Sequence variants of a minibinder against cytochrome c556

The target is cytochrome c556 from Betaproteobacteria: MQLRPSALVLLLAALAGGPAAAHDHDAGSGSDQRQVIRLTPAEKHFLLSEMRGFVAITQKIVSAATANDMAAVAEAARVGGLKAHQKDFANPDSLVHGIRKKAPQAFFPLGRETHINFDRIAELATELKDRDVVLNTLADNLNNCIACHSAYRVEEAH

The starting design is a minibinder of 86 residues: MDFSYEARKMIKLLRYLAEDNPELAREARELARESRGMSPVDGLREALALAFKLAEAVTDGVDARLARYAIRSIRSFLRRAERAEA

Predicted structure:
């Protein structure tokens, strides 16, 4: 009866082709597939300052809502609203226009909807004065944040 | 629990959700008017029927979330109100 040499080959092959190759090429684990938006340093700074502003506005809305202070909810939400940003849209020298030209077509509708929904939170806080309505609307507006941050990333040109 | 207050809040939310649909806006206004003469339980039952119609009709994500919240909230209030009457 001949000896079976294949056991030694199987041990070496198992070490060489193991779990690392399978896990490294999982579509969801290994690479950032977000679309890059390339901005000047000034445009990146402007955009990131707006993003920090949204975090602050969201914190103020939540803090005021937990205190059932609907006037403070409305005040905080208006800061993030479309009405508060009309000056930037109307000013031809605003950095927002350079960002608009460089961003993908779907980027701006998400941003615009986010601002509109902050105005809606202010309206609902004023008209309905209901904490749960405000928080449900804020939760839905945060889906726009998630959608944009799942689709795009920002890099400096160069 | 003041079921009259909760019914009025839900009807007010439904009027807000209906404002861009003329037929449902009319139904919401009629409900708001007629509910003043209804028991809170009857008002909440009519509000539930309208909330289901709104959930089918609205297309905006915010409005859809609020319609689902209204359905859940009205069902919860109805369960509590019906137990209190038994």
């Amino acid at each position: 009866m001949q000896l079976r040499p294949s056991a030694l080959v199987l041990l070496l092959a198992a070490l060489a082709g193991g779990p690392a190759a399978a896990h490294d090429h999982d579509a969801g684990s290994g690479s950032d597939q977000r679309q890059v938006i390339r901005l000047t340093p000034a445009e990146k700074h402007f955009l990131l300052s707006e993003m920090r502003g949204f975090v602050a506005i969201t914190q103020k809305i939540v803090s005021a809502a937990t205190a059932n202070d609907m006037a403070a909810v409305a005040e905080a939400a208006r800061v993030g609203g479309l009405k508060a940003h009309q000056k930037d849209f109307a000013n031809p020298d605003s950095l927002v226009h350079g960002i608009r030209k460089k961003a993908p077509q779907a980027f701006f509708p998400l941003g615009r909807e986010t601002h509109i929904n902050f105005d809606r939170i202010a309206e609902l806080a004023t008209e309905l004065k209901d904490r749960d309505v405000v928080l449900n609307t804020l939760a839905d507006n945060l889906n726009n944040c998630i959608a944009c941050h799942s689709a795009y990333r920002v890099e400096e040109a160069h | 629990m003041d079921f009259s207050y909760e019914a009025r809040k839900m009807i007010k939310l439904l009027r807000y959700l209906a404002e861009d649909n003329p037929e449902l806006a009319r139904e919401a206004r009629e409900l708001a008017r007629e509910s003043r003469g209804m028991s809170p339980v009857d008002g909440l039952r009519e509000a539930l029927a309208l909330a289901f119609k709104l959930a089918e009709a609205v297309t905006d994500g915010v409005d859809a979330r609020l319609a689902r919240y209204a359905i859940r909230s009205i069902r919860s209030f109805l369960r509590r109100a019906e137990r209190a009457e038994a």

The site is a mostly helical surface of the target, where hydrophobic Leu124, Leu128 and Val133 lie among charged residues such as Arg120, Asp132, Asp140 and, in a loop, Asp130. The binder meets it with Lys9, Lys12, Leu13 and Tyr16 from helix 1, Asp60 from a loop, and Val62, Asp63, Arg65, Leu66 and Tyr69 from helix 4. All structures and binding effects here are computed rather than measured, and may be mistaken. Each candidate is made from the best design so far, called the baseline, and compared with it.

1. What happens with tyrosine in place of Leu66 and glutamate in place of Arg72, both on the binder's helix 4? Predicted affinity falls. In the baseline, Leu66 rests against the target's Val133, and Arg72 just grazes its Asn136. The candidate cannot be placed reliably on the target, so its contacts are unknown, and neither mutation can be blamed alone. Both are dropped.

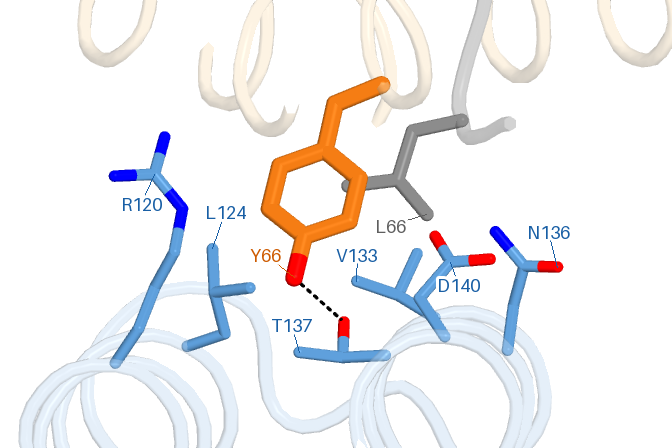
Tyrosine (orange) in place of Leu66 (gray), with target residues in blue, including Leu124, Val133 and Asn136. Throughout, dashed lines are the polar contacts of just the one model drawn; the text follows the consensus of the predictions, so the two can differ.

2. How does the binder fare with isoleucine in place of Leu66 alone? It is a poorer predicted binder, and leucine stays. No dependable pose shows what becomes of the contact with the target's Val133. Isoleucine is just as hydrophobic but branches nearer the backbone, so side-chain shape may matter here.

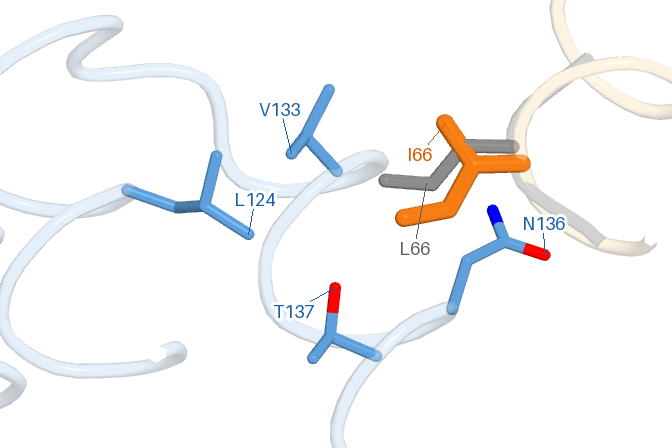
Isoleucine in place of Leu66, overlaid on the baseline pose near the target's Leu124 and Val133.

3. What does tyrosine in place of Val62 do on helix 4? Predicted affinity rises sharply, and this candidate becomes the baseline. Valine touches the target's Arg120 and Asp140, whereas the ring lies across Glu113, Ile116, Asn117 and Arg120. The binder's Lys9 also gains a salt bridge to the target's Asp132, and its Tyr16 a hydrogen bond to Glu123. These gains seem to outweigh two costs: the binder's Asp60 loses its salt bridge to Arg120, and its Glu6 comes near the like-charged Asp132.

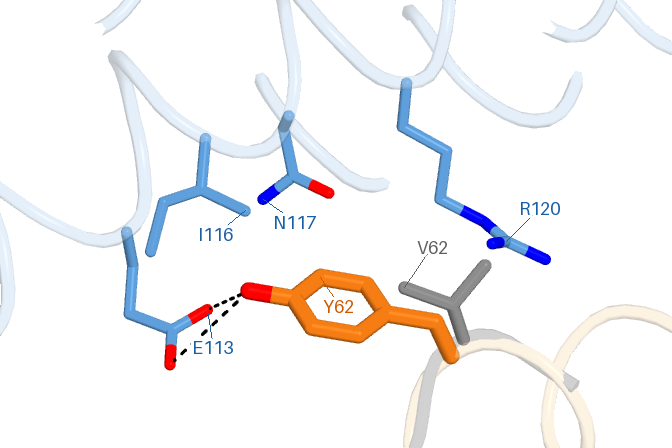
Tyrosine in place of Val62 beside the target's Glu113, Ile116, Asn117 and Arg120, with the earlier binder overlaid on the new pose.

4. What follows from asparagine in place of Tyr69, further along helix 4? The result is a far poorer predicted binder, so the baseline stands. Tyr69 lies against the target's Asn136, while the candidate has no trustworthy placement. A small amide probably cannot supply the broad packing surface of an aromatic ring.

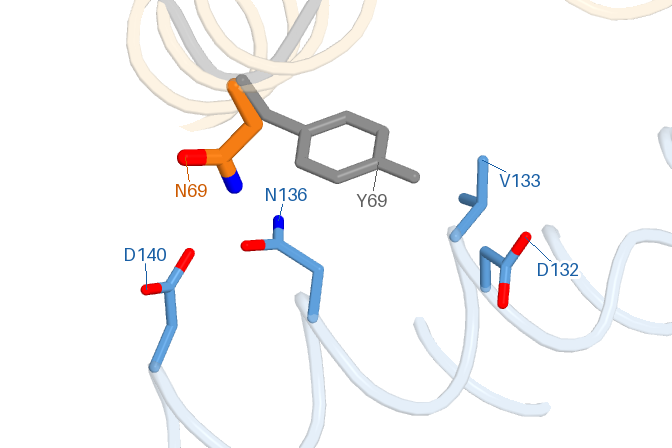
Asparagine in place of Tyr69, overlaid on the baseline pose near the target's Asp132, Val133 and Asn136.

5. What if helix 4 carries threonine in place of Tyr62 and serine in place of Arg72? Predicted affinity falls steeply, and neither mutation is kept. In the baseline, Tyr62 covers the target's patch around Ile116, and Arg72 hydrogen-bonds to its Asn136. The shorter side chains may fail to reach these partners, but the pose is uncertain and their effects cannot be separated.

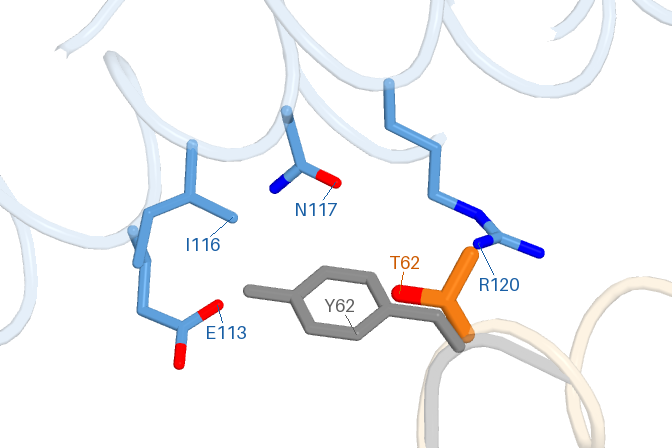
Threonine in place of Tyr62, overlaid on the baseline pose beside the target's Glu113, Ile116, Asn117 and Arg120.

6. How do leucine in place of Arg65 and arginine in place of Leu66 compare with the baseline? They make a much poorer predicted binder and are discarded. Before the change, Arg65 brushes the target's Asn117 and Asp140, and Leu66 sits against its Leu124. Putting a charge into that hydrophobic contact could be costly, although this double mutant yields no reliable structure to confirm it.

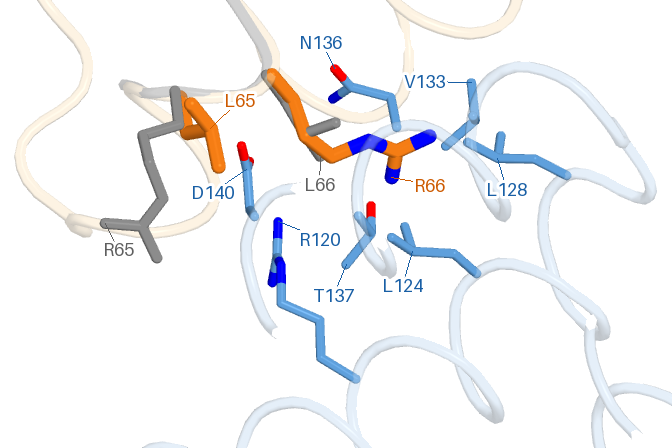
Leucine in place of Arg65 and arginine in place of Leu66, overlaid on the baseline pose near the target's Leu124, Val133 and Asp140.

7. On helix 1, what comes of glutamate in place of Lys12 with phenylalanine in place of Tyr16? Predicted affinity falls a long way, leaving the baseline as it is. Lys12 lies on the target's Leu128 and hydrogen-bonds to its backbone. Tyr16 hydrogen-bonds to the target's Glu123 and nestles against Leu124, Glu127 and Leu128. The candidate's pose is unresolved, but removing the hydroxyl and bringing negative charge to an acidic surface are both plausible costs.

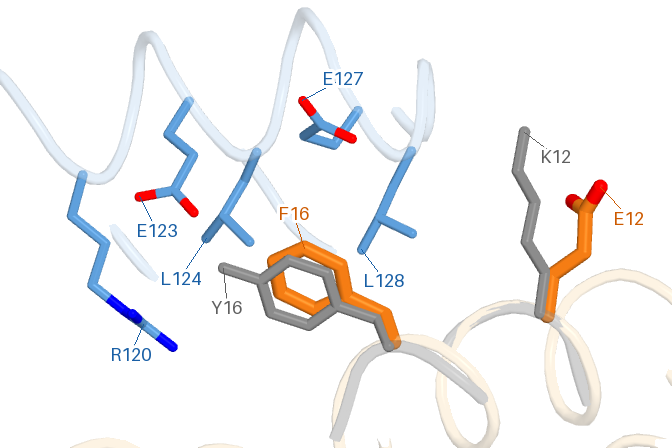
Glutamate in place of Lys12 and phenylalanine in place of Tyr16, overlaid on the baseline pose near the target's Glu123, Glu127 and Leu128.

8. What is the effect of serine in place of Ala55, on helix 3, with arginine in place of Tyr62? This is a far poorer predicted binder and is set aside. Neither residue at 55 makes steady contact. Arg62 forms a salt bridge with the target's Glu113, but presses against the positive Arg120 and gives up the ring's wider packing, which may explain the fall. The binder's Tyr16 also leaves the target's Glu127, and its Arg72 loses the hydrogen bond to Asn136.

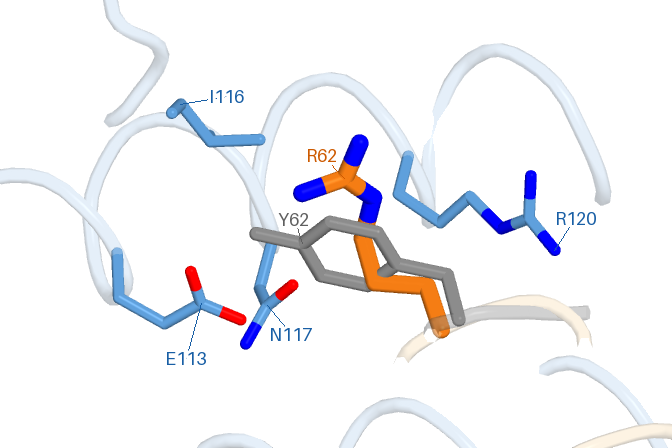
Arginine in place of Tyr62, with the target's Glu113, Ile116, Asn117 and Arg120.

9. What does a charge reversal on helix 1, arginine in place of Glu19, bring? It gives a better predicted binder, which becomes the baseline. Glu19 has no consistent partner on the target, and Arg19 sits near the target's Arg120, where like charges would ordinarily repel. The contacts do not explain this gain.

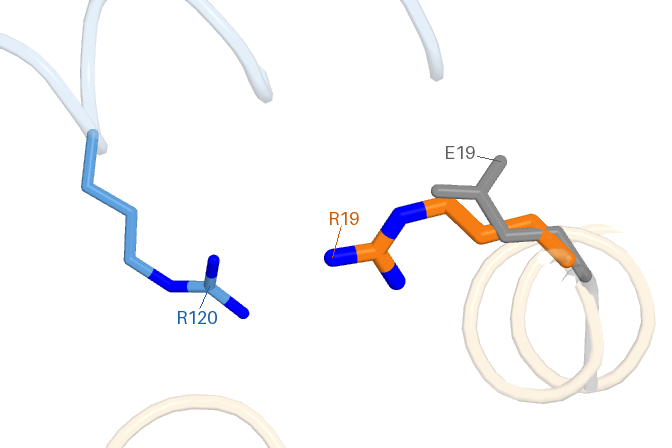
Arginine in place of Glu19, with the target's Arg120.

10. How does arginine in place of Lys9 perform alongside valine in place of Tyr62? Predicted affinity rises, and both mutations enter the baseline. Arg9 keeps lysine's salt bridges to the target's Asp130 and Asp132. The restored valine touches only Arg120 of the patch that tyrosine covers, but the binder's Asp60 regains its salt bridge to that arginine, and its Glu6 is no longer close to Asp132. Better charge pairing may be responsible, though neither mutation can take the credit alone.

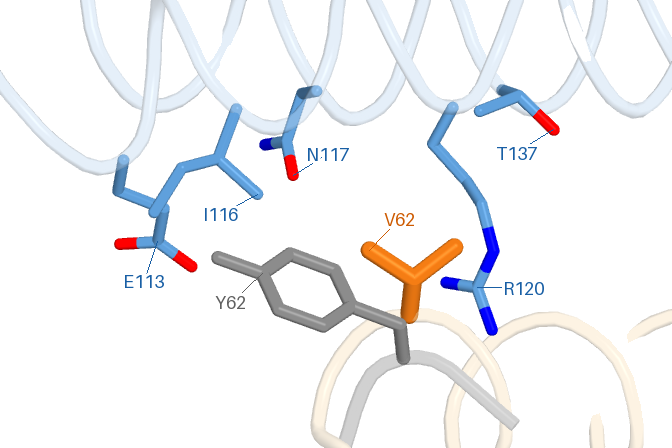
Valine in place of Tyr62, with target residues including Ile116, Asn117 and Arg120.

11. What changes with asparagine in place of Arg65 on helix 4? Predicted affinity stays about level, so arginine remains. Arg65 forms salt bridges with the target's Glu113 and Asp140, whereas asparagine hydrogen-bonds to Asn136 and Asp140. Both lean on Asp140, and one set of polar contacts appears to compensate for the other.

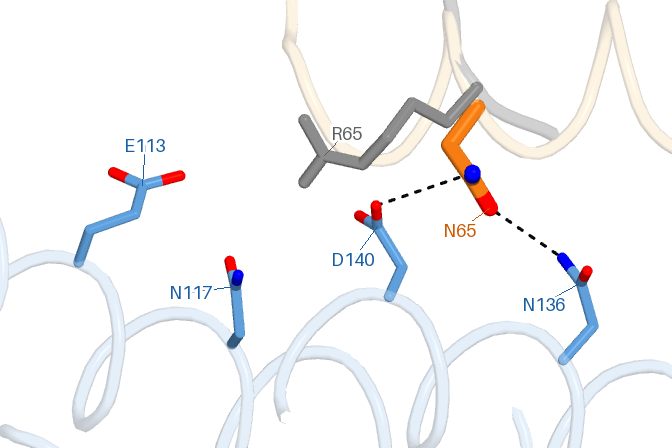
Asparagine in place of Arg65, with the target's Glu113, Asn117, Asn136 and Asp140.

12. Where does glutamate in place of Asp42, on helix 3, leave the design? Predicted affinity is essentially unchanged, and the mutation is not retained. Neither side chain has a lasting contact with the target, and the charge is the same, so the interface presumably feels little difference.

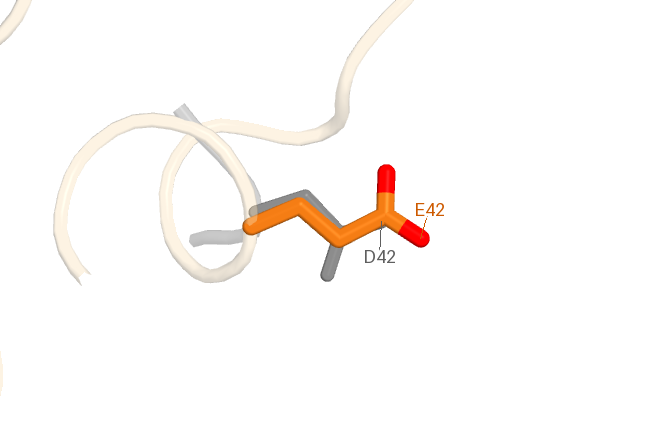
Glutamate in place of Asp42, with no target residue near enough to draw.

13. What results from tyrosine in place of Leu13 combined with asparagine in place of Arg65? The pair makes a poorer predicted binder and is dropped. Leu13 only skims the target's Leu128 and Val133, while Tyr13 meets Val133 and hydrogen-bonds to Asp130. Asn65 still touches the target's Asp140, but without salt bridges or hydrogen bonds, and the binder's Leu66 shifts from Leu124 to Val133. Since Asn65 alone is neutral, Tyr13 or the combination is the likely cause, perhaps by altering how helix 4 sits.

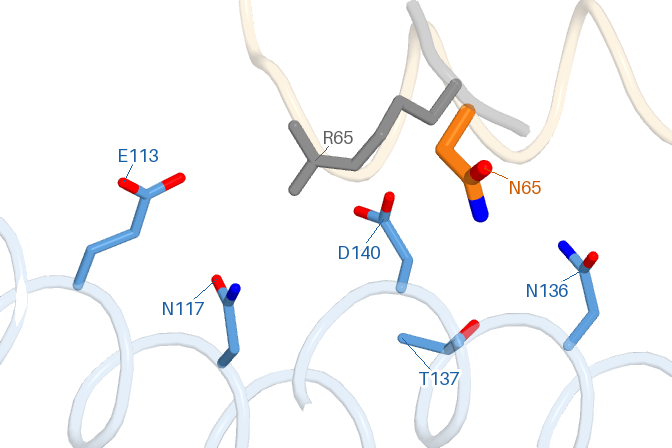
Asparagine in place of Arg65, with target residues including Asn136, Thr137 and Asp140.

14. How does the binder respond to threonine in place of Tyr69? Its predicted affinity falls, and tyrosine is kept. Threonine still touches the target's Asn136, but over on helix 1, Tyr16 loses a hydrogen bond to the target's Arg120. The large ring may help to seat the interface beyond its own contact.

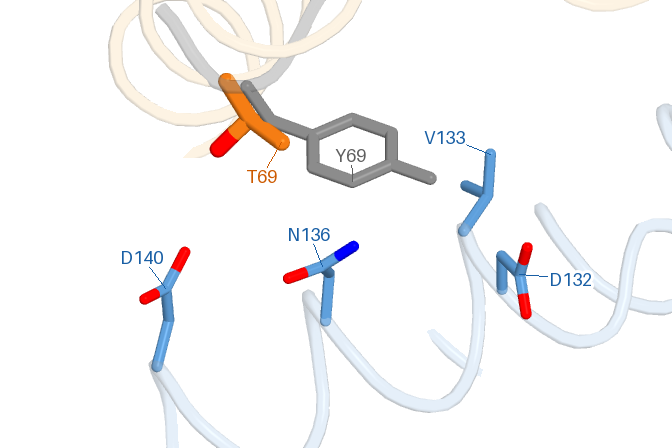
Threonine in place of Tyr69, with the target's Asp132, Val133, Asn136 and Asp140.

15. What about serine in place of Tyr69? This candidate is a poorer predicted binder, so the baseline holds. Serine trades packing against the target's Asn136 for a hydrogen bond to it, and the binder's Arg65 loses its salt bridge to Glu113. The new bond apparently does not make up for these losses.

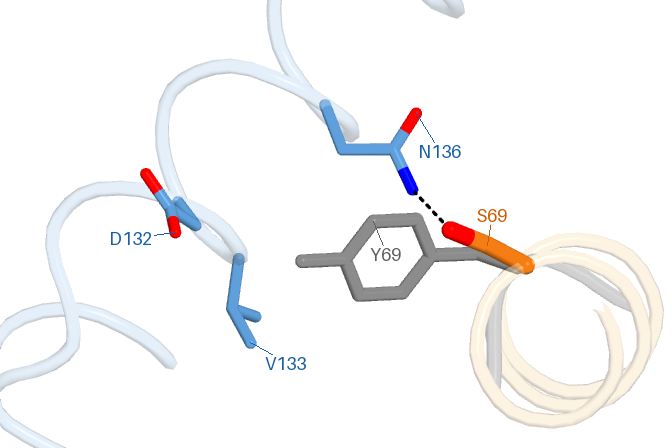
Serine in place of Tyr69, with the target's Asp132, Val133 and Asn136.

16. What does leucine in place of Arg9 do on helix 1? Predicted affinity falls sharply, and arginine stays. Arg9 pairs with the target's Asp130 and Asp132, which an uncharged side chain cannot do. The candidate has no well-defined pose, but losing those salt bridges is the likely explanation.

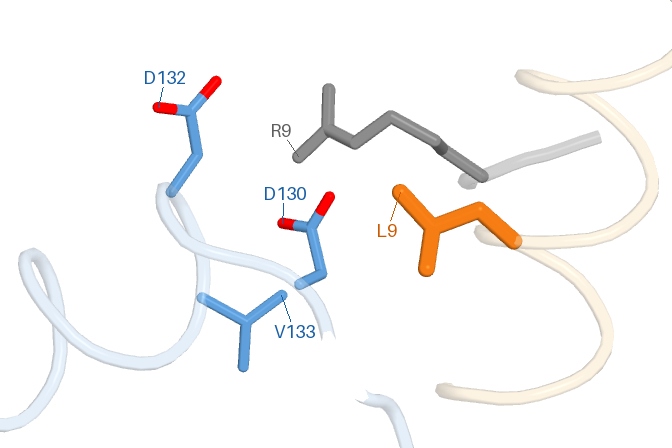
Leucine in place of Arg9, overlaid on the baseline pose near the target's Asp130, Asp132 and Val133.

17. How does valine in place of Tyr69 turn out? It gives a far poorer predicted binder and is not adopted. Valine maintains contact with the target's Asn136, and the binder's Leu66 gains one with Val133. Small side chains lose here whether polar or hydrophobic, suggesting that tyrosine's size or shape matters. The contacts do not show why valine costs more than threonine.

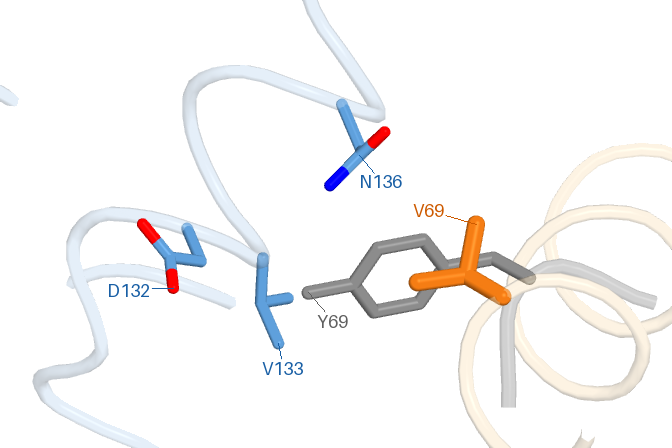
Valine in place of Tyr69, with the target's Asp132, Val133 and Asn136.

The best design overall is candidate 10: MDFSYEARRMIKLLRYLARDNPELAREARELARESRGMSPVDGLREALALAFKLAEAVTDGVDARLARYAIRSIRSFLRRAERAEA

It is a far better predicted binder than the starting design, with a confidently modelled interface. Because position 62 returns to valine, it differs from the start only by arginine in place of Lys9 and arginine in place of Glu19.

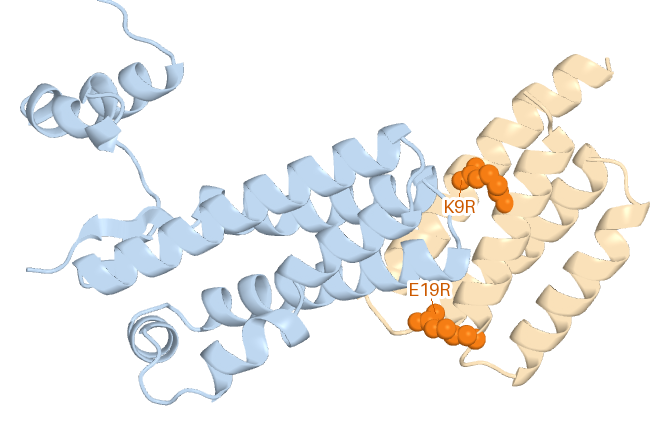
The final complex, with the target pale blue, the binder pale orange and the side chains that differ from the start as orange spheres.

On the binder's helix 1, the predictions favor a positive side chain at position 9 to pair with the target's Asp130 and Asp132. They also favor keeping Lys12 and Tyr16, tested only together, which combine hydrogen bonds with packing around the target's Leu124 and Leu128. Arginine is preferred to glutamate at 19, for reasons that remain unclear.

On helix 4, the predictions favor leucine at 66 against the target's Leu124 and a large tyrosine ring at 69 against its Asn136. Position 65 accepts arginine or asparagine as a polar partner for the target's Asp140. At 62, tyrosine is strongly preferred in the starting sequence, while valine serves alongside Arg9 and Arg19, with the binder's Asp60 and Asp63 both pairing with the target's Arg120.

The changes to avoid, as modelled, are removing the charge at 9, shrinking the side chain at 69 and putting isoleucine at 66. Tyrosine at 13, threonine or arginine at 62, and tyrosine or arginine at 66 also look unfavorable, though each appears only with a second mutation.